The target was a YcfA family protein, or possibly one domain of it, from the bacterial candidate phyla. The site lay where a helix meets neighbouring strands and loops, a surface of hydrophobic side chains bordered by charged ones.

Target sequence: MPKPYPLRLLLRILKSKGFFFVSQTGSHAKYRKESTMTLTVIVPIHEKEITYGTFRSIVRQANLTKEDFNKK

The binder was a 120-residue nanobody, numbered here sequentially along the chain rather than by an antibody scheme.

Starting sequence: EVQLVESGGGLVQPGRSLTLSCAASGFTVSDYQMGWYRQAPGKQRELVAAITDRYGYYIDSVRGRFTISRDNAKNSIYLQMNSLRPEDTALYYCARSEWDEEVGNGKTYWGQGTQVTVSS

Here is the predicted structure of the unmutated complex.
């Protein structure tokens, strides 16, 4: 059973991976990281937990793995 | 109390340089993501450059021309703007962005802004 992921931990990990806060539009915040190409991640910030589906989308957008989010 | 005070804006000709300064109080700049945003008339405010403890970020249109820096002793950040172009004309804001661990609320604190106008 996939469990929700804490928003606080998600943001902490993105920060540790070199993402920068860019802007917020409504309940969503945009983060970016410079690499071979600019990576952009959109994170819902209205809830304390991120649904499993949204979590998978964020991991994919960040070009990270779910293991990057399990070690923190 | 968090305060951010920008300075250094002005009217300059294309190709010239300006240095923007932002003096911070009420917090230590090296503990946060600090940045410069700009807003041209009729446009949305956009991030231009940001700096954290070890990393800097720039949007493509300013990369190689603008440099963000930090002076921890003065609790200040700067934006060195070289090779200025008319499209750089905007109100420039110093900002503190926080990766809020309690609610995930990325609260941004803003200064009053300093105007940069690049015109012949």
């Amino acid at each position: 059973m996939p469990k929700p992921y804490p928003l606080r931990l998600l943001l902490r990990i993105l920060k540790s991976k070199g993402f920068f806060f860019v802007s917020q539009t409504g309940s969503h915040a945009k983060y970016r990281k410079e690499s071979t190409m600019t990576l952009t991640v959109i994170v819902p910030i209205h809830e304390k937990e991120i649904t499993y589906g949204t979590f998978r989308s964020i991991v994919r957008q960040a070009n990270l793995t779910k293991e990057d989010f399990n070690k923190k | 109390e968090v305060q951010l005070v920008e300075s250094g804006g002005g009217l300059v000709q294309p190709g010239r340089s300006l240095t923007l300064s932002c003096a911070a109080s009420g917090f230590t700049v090296s503990d946060y993501q600090m940045g410069w945003y700009r807003q041209a008339p009729g446009k949305q405010r956009e991030l231009v450059a940001a700096i954290t403890d070890r990393y800097g970020y720039y949007i493509d249109s300013v990369r190689g021309r603008f440099t963000i820096s930090r002076d921890n002793a003065k609790n200040s950040i700067y934006l060195q703007m070289n090779s200025l172009r008319p499209e750089d004309t905007a109100l420039y804001y110093c900002a503190r962005s926080e990766w809020d661990e309690e609610v995930g609320n990325g609260k941004t604190y803003w200064g009053q802004g300093t105007q940069v106008t690049v015109s012949s």

All structures and effects on binding described here came from prediction, not from laboratory measurement.

At the start, the binder's Gln33 in CDR1 and Ala50, Thr52, Tyr55 and Tyr57 in CDR2 gathered around target Phe20, with Gln33 also hydrogen-bonded to the backbone of target Phe21. From the framework, Tyr37 and Leu47 met target Val22, and Arg63 formed a salt bridge with target Glu34. In CDR3, Ser97 touched target Phe21, while Trp99 and Glu101 reached the target's helix. Each mutant was built on the template, meaning the best design up to that point.

Introduced into the binder, I51P and E102D lowered the predicted affinity. Ile51 had only grazed target Phe20 and Glu102 had no lasting partner, yet the mutant could not be placed reliably on the target. The old contacts did not explain this, though proline may have distorted the backbone leading into CDR2.

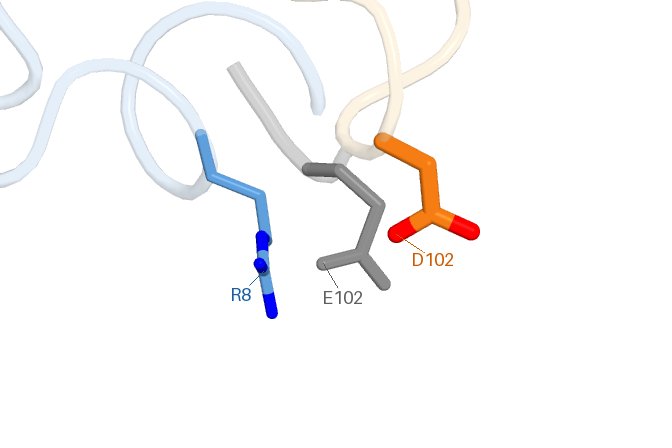
E102D near target Arg8, with the old side chain in gray, the new one in orange and the target in blue. These views use one predicted model apiece and draw its polar contacts as dashes; the text counts only contacts that most of the models share.

The prediction for W99F with G106I placed the mutant far above the template. Trp99 had lain against target Leu11, Lys15, Phe19, Phe20 and Tyr31, whereas Phe99 settled among Leu7, Leu11 and Ile45. Ile106 rested on target Phe21, which glycine had hardly reached. Binder Tyr55 also gained target Lys17, and the Tyr58 backbone bonded to target Glu34. Better burial of hydrophobic surface was a likely cause, though the credit could not be divided. Both changes entered the template.

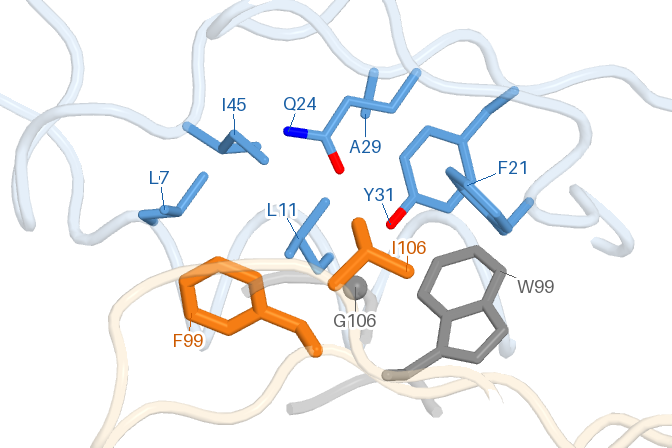
W99F and G106I with target Leu7, Leu11, Phe21 and Ile45.

The binder was next changed by Y57M and I106E, and a large loss of predicted binding followed. Met57 kept target Phe20 and Glu34 but gave up the tyrosine's contact with Arg32. Glu106 stayed on target Phe21 and hydrogen-bonded with Gln24, and binder Glu102 gained a salt bridge to target Arg8, while Phe99 slipped off target Leu7. The new polar contacts perhaps failed to repay the loss of a ring and the cost of a charge against Phe21.

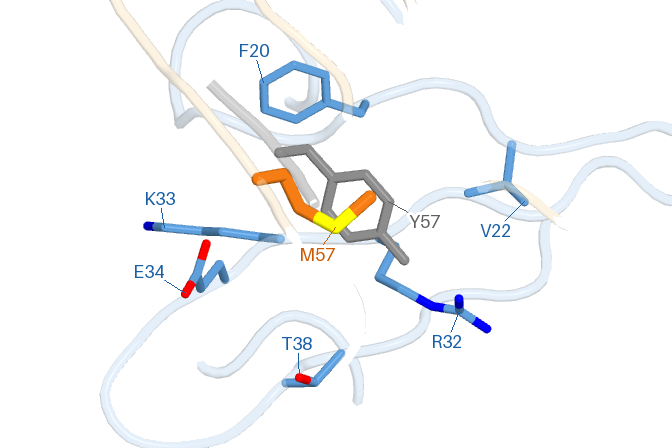
Y57M with target Phe20, Val22, Arg32 and Glu34.

F99Q and T108S, when placed in the template, shifted modelled binding unfavorably. Gln99 left target Leu7, Leu11 and Ile45 for Lys15, and binder Asn105 lost its hydrogen bond to target Gln24, although Glu101 found a salt bridge with target Arg12. Position 108 only brushed target Phe21 with either side chain, so uncovering the hydrophobic patch seemed the likelier cause.

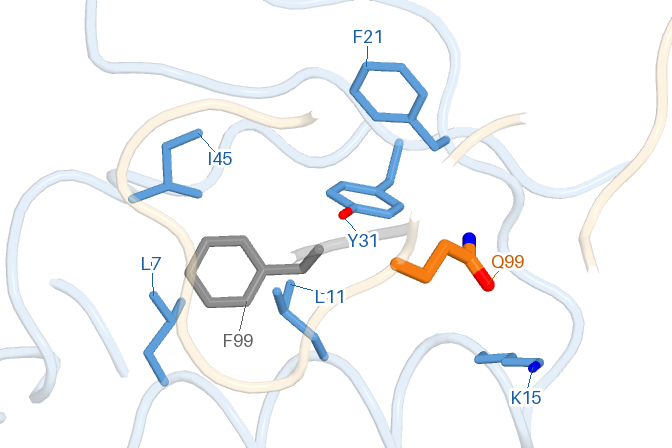
F99Q with target Leu7, Leu11, Lys15 and Ile45.

It seemed from the prediction that F99W with G104L left affinity higher. This time tryptophan kept the phenylalanine's place on target Leu7, Leu11 and Ile45, adding contact with Arg8 and a hydrogen bond to the Ile45 backbone. Where Gly104 had skimmed target Ile45, Leu104 lay along the loop of His46, Glu47 and Lys48, its backbone bonded to His46. Binder Asp31 and Thr52 also picked up target Lys15. Together the changes appeared to fasten CDR3 across helix and loop, and both were carried forward into the template.

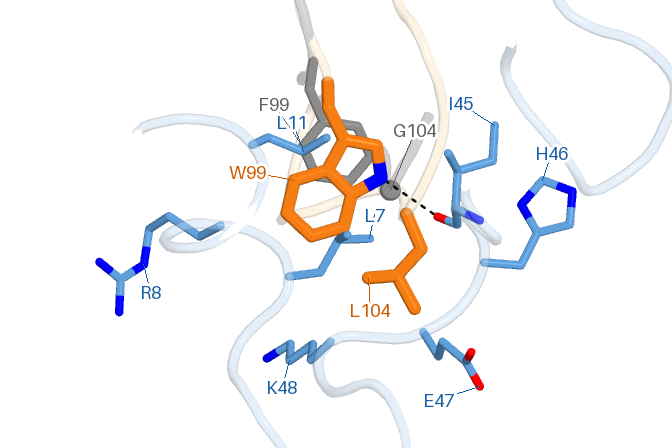
F99W and G104L with target Leu7, Arg8, Leu11 and the stretch from Ile45 to Lys48.

Once introduced, Y57L and W99D severely compromised the computed affinity. Tyr57 had covered target Phe20, Val22, Arg32 and Glu34, and Trp99 the patch around target Leu11. No dependable arrangement of the complex emerged, so new contacts could not be read. Removing both rings, and offering a carboxylate to a hydrophobic surface, plausibly undermined CDR2 and CDR3 at once.

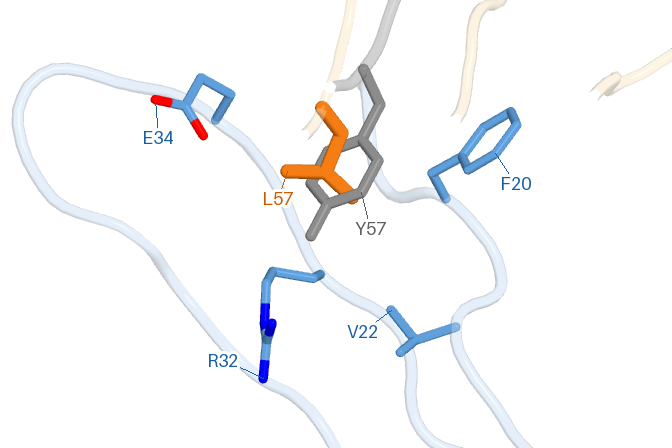
Y57L with target Phe20, Val22, Arg32 and Glu34.

Modelled against the target, the mutant with T52S and W99K ranked far below the template. Ser52 held target Phe20 but let go of Lys15, and Lys99 replaced the tryptophan's contacts with nothing persistent. Binder Gln33 also moved its hydrogen bond from the backbone of target Phe21 to that of Phe19. Lysine was probably a poor match for a hydrophobic patch flanked by target Arg8 and Lys48.

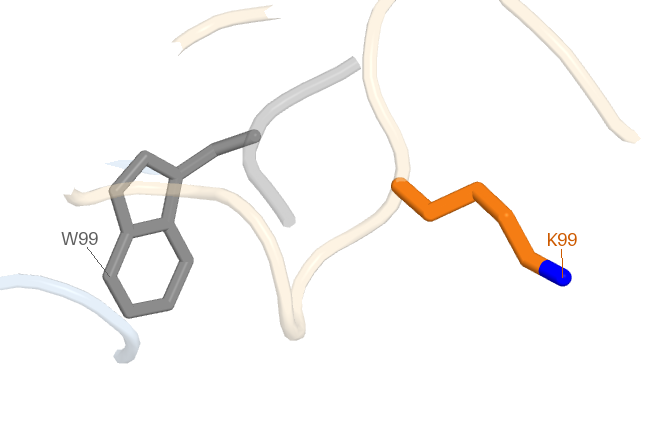
W99K, with the old binder laid onto the new pose and no target residue near enough to draw.

The template was then altered by Y32F and Y55R, and predicted binding was impaired. Either ring at position 32 scarcely met target Lys15. Tyr55, however, had lain over target Lys17, Gly18 and Phe20 and bonded to the Ser16 backbone, whereas Arg55 turned to the backbone of Glu34. Binder Ala50 and Thr52 lost target Phe20 as well, suggesting that CDR2 had loosened around it.

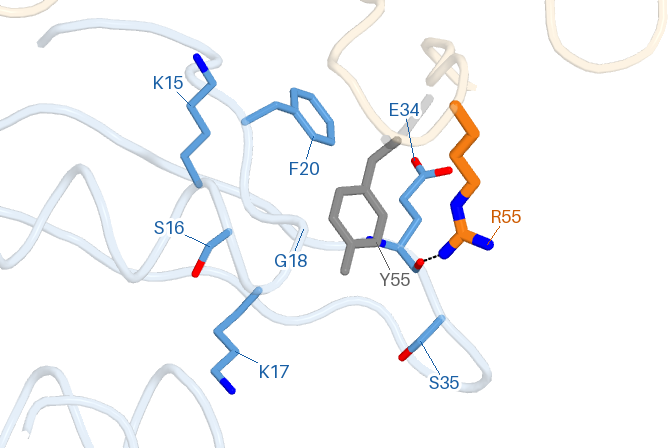
Y55R with target Ser16, Lys17, Gly18, Phe20 and Glu34.

Placed in the template, T52F and W99Y left predicted binding about where it was. Phe52 touched target Lys15 and Phe20, as threonine had. Tyr99 kept target Leu7 and Leu11 but lost Arg8 and Ile45. Another aromatic ring may have sufficed at 99, or the larger residue at 52 may have made up a deficit. The template was retained.

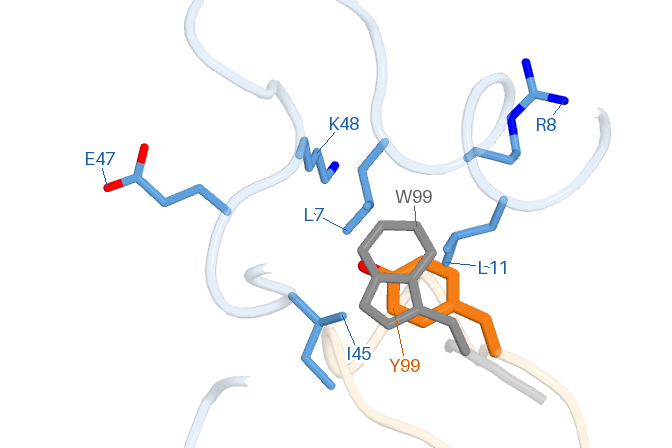
W99Y with target Leu7, Arg8, Leu11 and Ile45.

L104G with I106F appeared to leave the expected affinity lower. Phe106 reached beyond target Phe21 to Ala29, Tyr31 and Ile45, but Gly104 surrendered the target loop from His46 to Lys48, and binder Trp99 lost target Arg8. Wider contact at 106 apparently did not substitute for a hold on that loop.

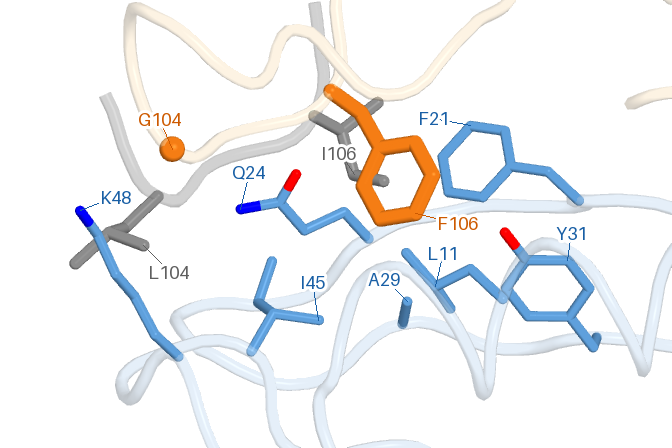
I106F and L104G with target Phe21, Ala29, Tyr31, Ile45 and Lys48.

Brought into the binder, G56D and L104Y gave a much weaker predicted affinity. Tyr104 made the same loop contacts as leucine, and Asp56 found no stable partner where glycine had grazed target Phe20. Binder Tyr55 moved its hydrogen bond from target Ser16 to Gly18, and Asp31 and Thr52 lost target Lys15. These shifts hardly explained so large a drop, though replacing glycine may have strained the CDR2 turn.

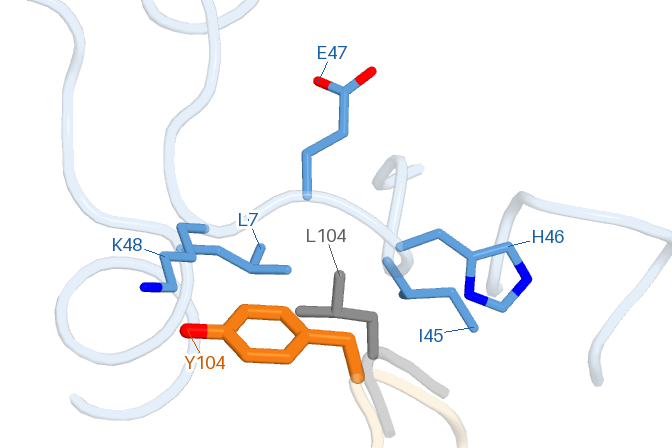
L104Y with target His46, Glu47 and Lys48.

The calculation put T52I with W99F below the template. Ile52 preserved contact with target Lys15 and Phe20. Phe99 stayed on target Leu7, Leu11 and Ile45, but lost Arg8 and, lacking the indole NH, the bond to the Ile45 backbone. Binder Tyr55 also lost its bond to target Ser16. This fitted a preference for tryptophan in this template, though Ile52 could have contributed.

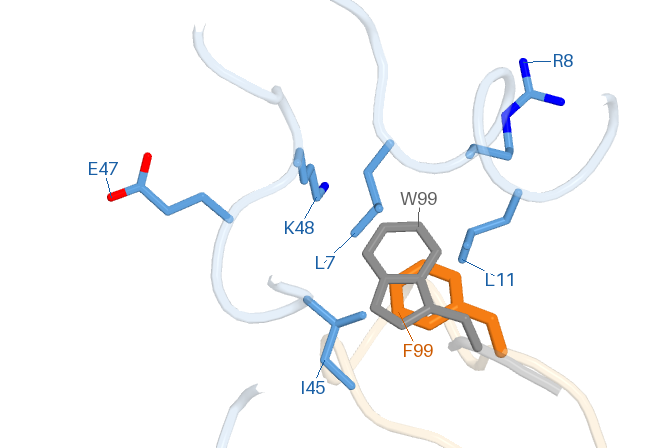
W99F with target Leu7, Arg8, Leu11 and Ile45.

When the binder was changed by Y32R and L104I, what followed was a steep fall in modelled binding. Arg32 lost even the tyrosine's faint touch on target Lys15. Ile104 kept only Lys48 of the target loop, without the backbone bond to His46. The whole binder shifted, drawing Thr52 off target Lys15 and Phe20. Isoleucine's branch near the backbone may have fitted poorly, or the arginine may have been repelled by Lys15.

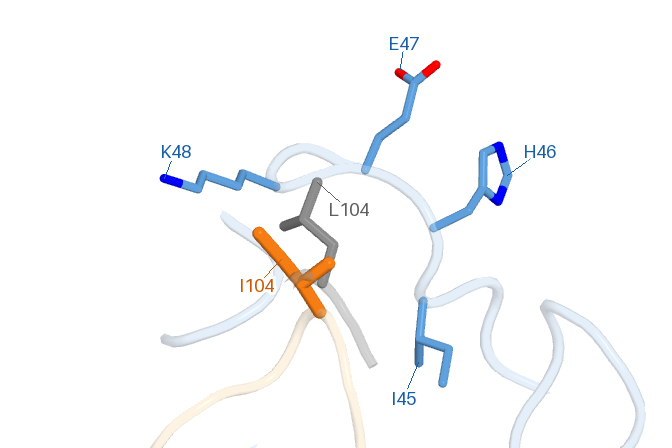
L104I with target Ile45, His46, Glu47 and Lys48.

Y57F and I106F, set into the template, moved predicted binding unfavorably. Phe57 kept all the tyrosine's partners, and Phe106 again spread from target Phe21 to Ala29, Tyr31 and Ile45, while binder Glu101 lost its packing against target Arg8. The contacts offered no clear explanation, but once more a broader footprint at 106 came without a net gain.

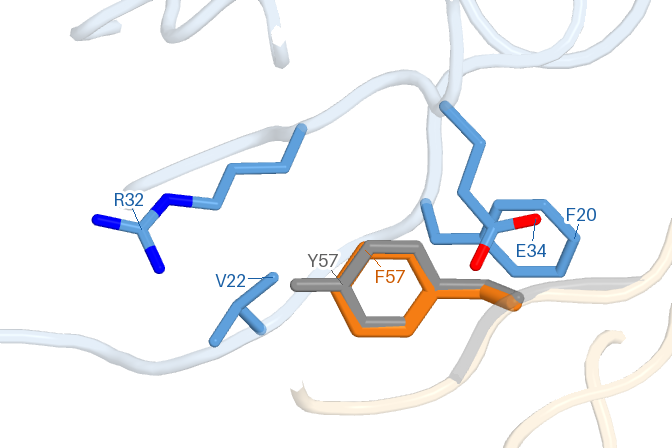
Y57F with target Phe20, Val22, Arg32 and Glu34.

It seemed that Y55V and E101H left the computed affinity lower. Val55 only just reached target Phe20 and lost the tyrosine's hold on Ser16, Lys17 and Gly18. His101 still touched target Arg8, but with a hydrogen bond in place of the glutamate's salt bridge, and it no longer met Lys48. Either loss could have accounted for the result.

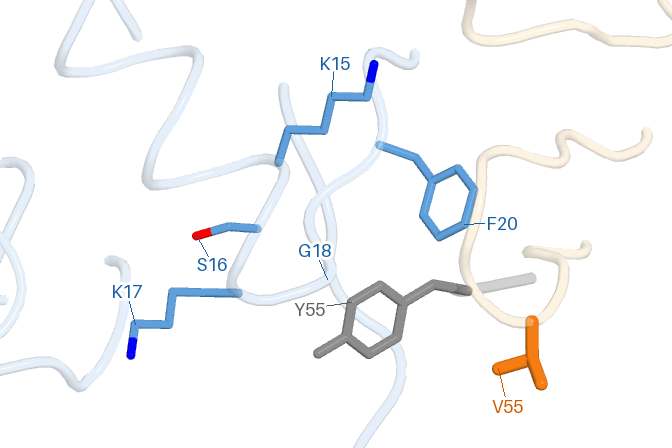
Y55V with target Ser16, Lys17, Gly18 and Phe20.

Introducing Y32E and E101D compromised the predicted affinity. Glu32 formed no steady pairing with target Lys15, which tyrosine had brushed. Asp101 kept the negative charge but lost the salt bridge, coming only marginally into contact with target Arg8 and Lys48. Being a methylene shorter than glutamate, it probably lacked the reach.

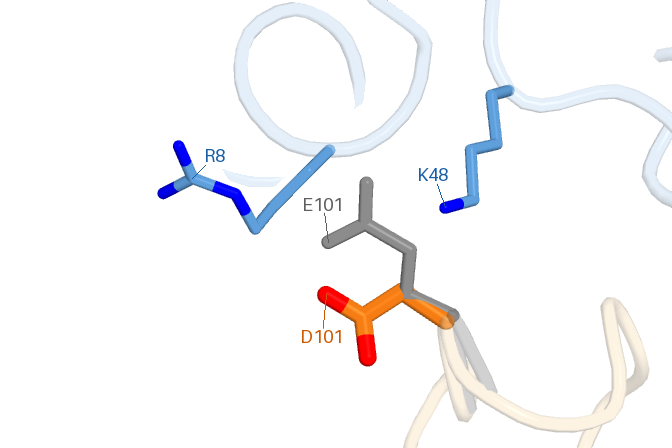
E101D with target Arg8 and Lys48.

In predicted binding, Q33H with I106W stood far below the template. Gln33 had rested against target Phe20 and Phe21 and bonded to the Phe21 backbone, and Ile106 had leaned on that same residue. The mutant found no trustworthy position on the target. A lost hydrogen bond, crowding by the indole, or both might have disrupted the centre of the site.

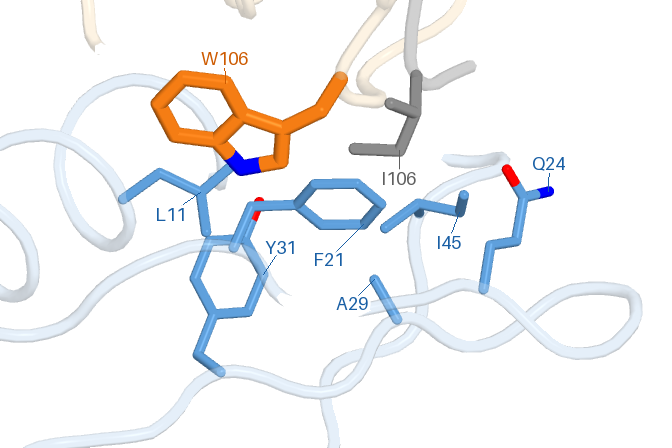
I106W, with the mutant laid onto the earlier design's pose beside target Phe21, Gln24, Tyr31 and Ile45.

The best design of the series was the template made by F99W and G104L. Because position 99 had returned to tryptophan, it differed from the start only by G104L and G106I. Its predicted binding was far better than the starting design's, and its interface was modelled with confidence.

Final sequence: EVQLVESGGGLVQPGRSLTLSCAASGFTVSDYQMGWYRQAPGKQRELVAAITDRYGYYIDSVRGRFTISRDNAKNSIYLQMNSLRPEDTALYYCARSEWDEEVLNIKTYWGQGTQVTVSS

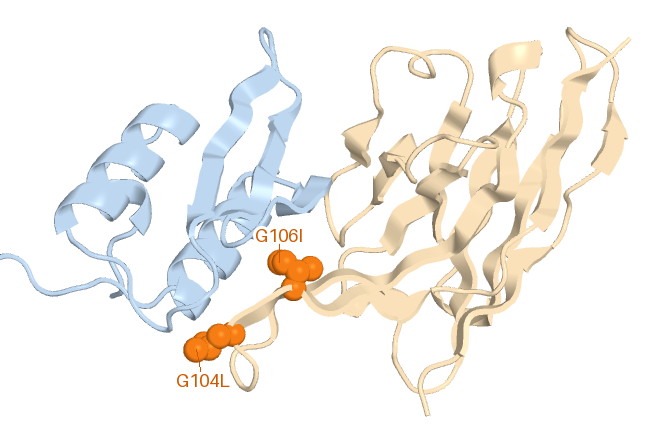
The whole final complex, with the target in pale blue, the binder in pale orange and the side chains from G104L and G106I as orange spheres.

The predictions favored a binder that covered the target's hydrophobic surface and secured the edges with polar contacts, although every mutant carried paired changes, so preferences at single positions remain inferences. In CDR3 they favored an aromatic residue at 99 over target Leu7 and Leu11, with tryptophan also bonding to the Ile45 backbone and tyrosine holding level alongside Phe52. They favored leucine at 104 along the target loop from His46 to Lys48, isoleucine at 106 on target Phe21, and glutamate at 101, long enough to pair with target Arg8. Around target Phe20, the preferred binder kept Gln33 bonded to the Phe21 backbone and tyrosines at 55 and 57, with framework Arg63 paired to target Glu34.

The changes to avoid, on the same predictions, were charged or non-aromatic polar residues at 99, charge or large rings at 106, and replacements for Gln33, Tyr55, Tyr57 or Glu101. Mutants with glycine, isoleucine or tyrosine at 104 also fared worse, as did those that altered the marginal contacts Tyr32, Ile51 or Gly56. Added contacts were not enough by themselves, and the favored design held the target's helix, strand and loop together.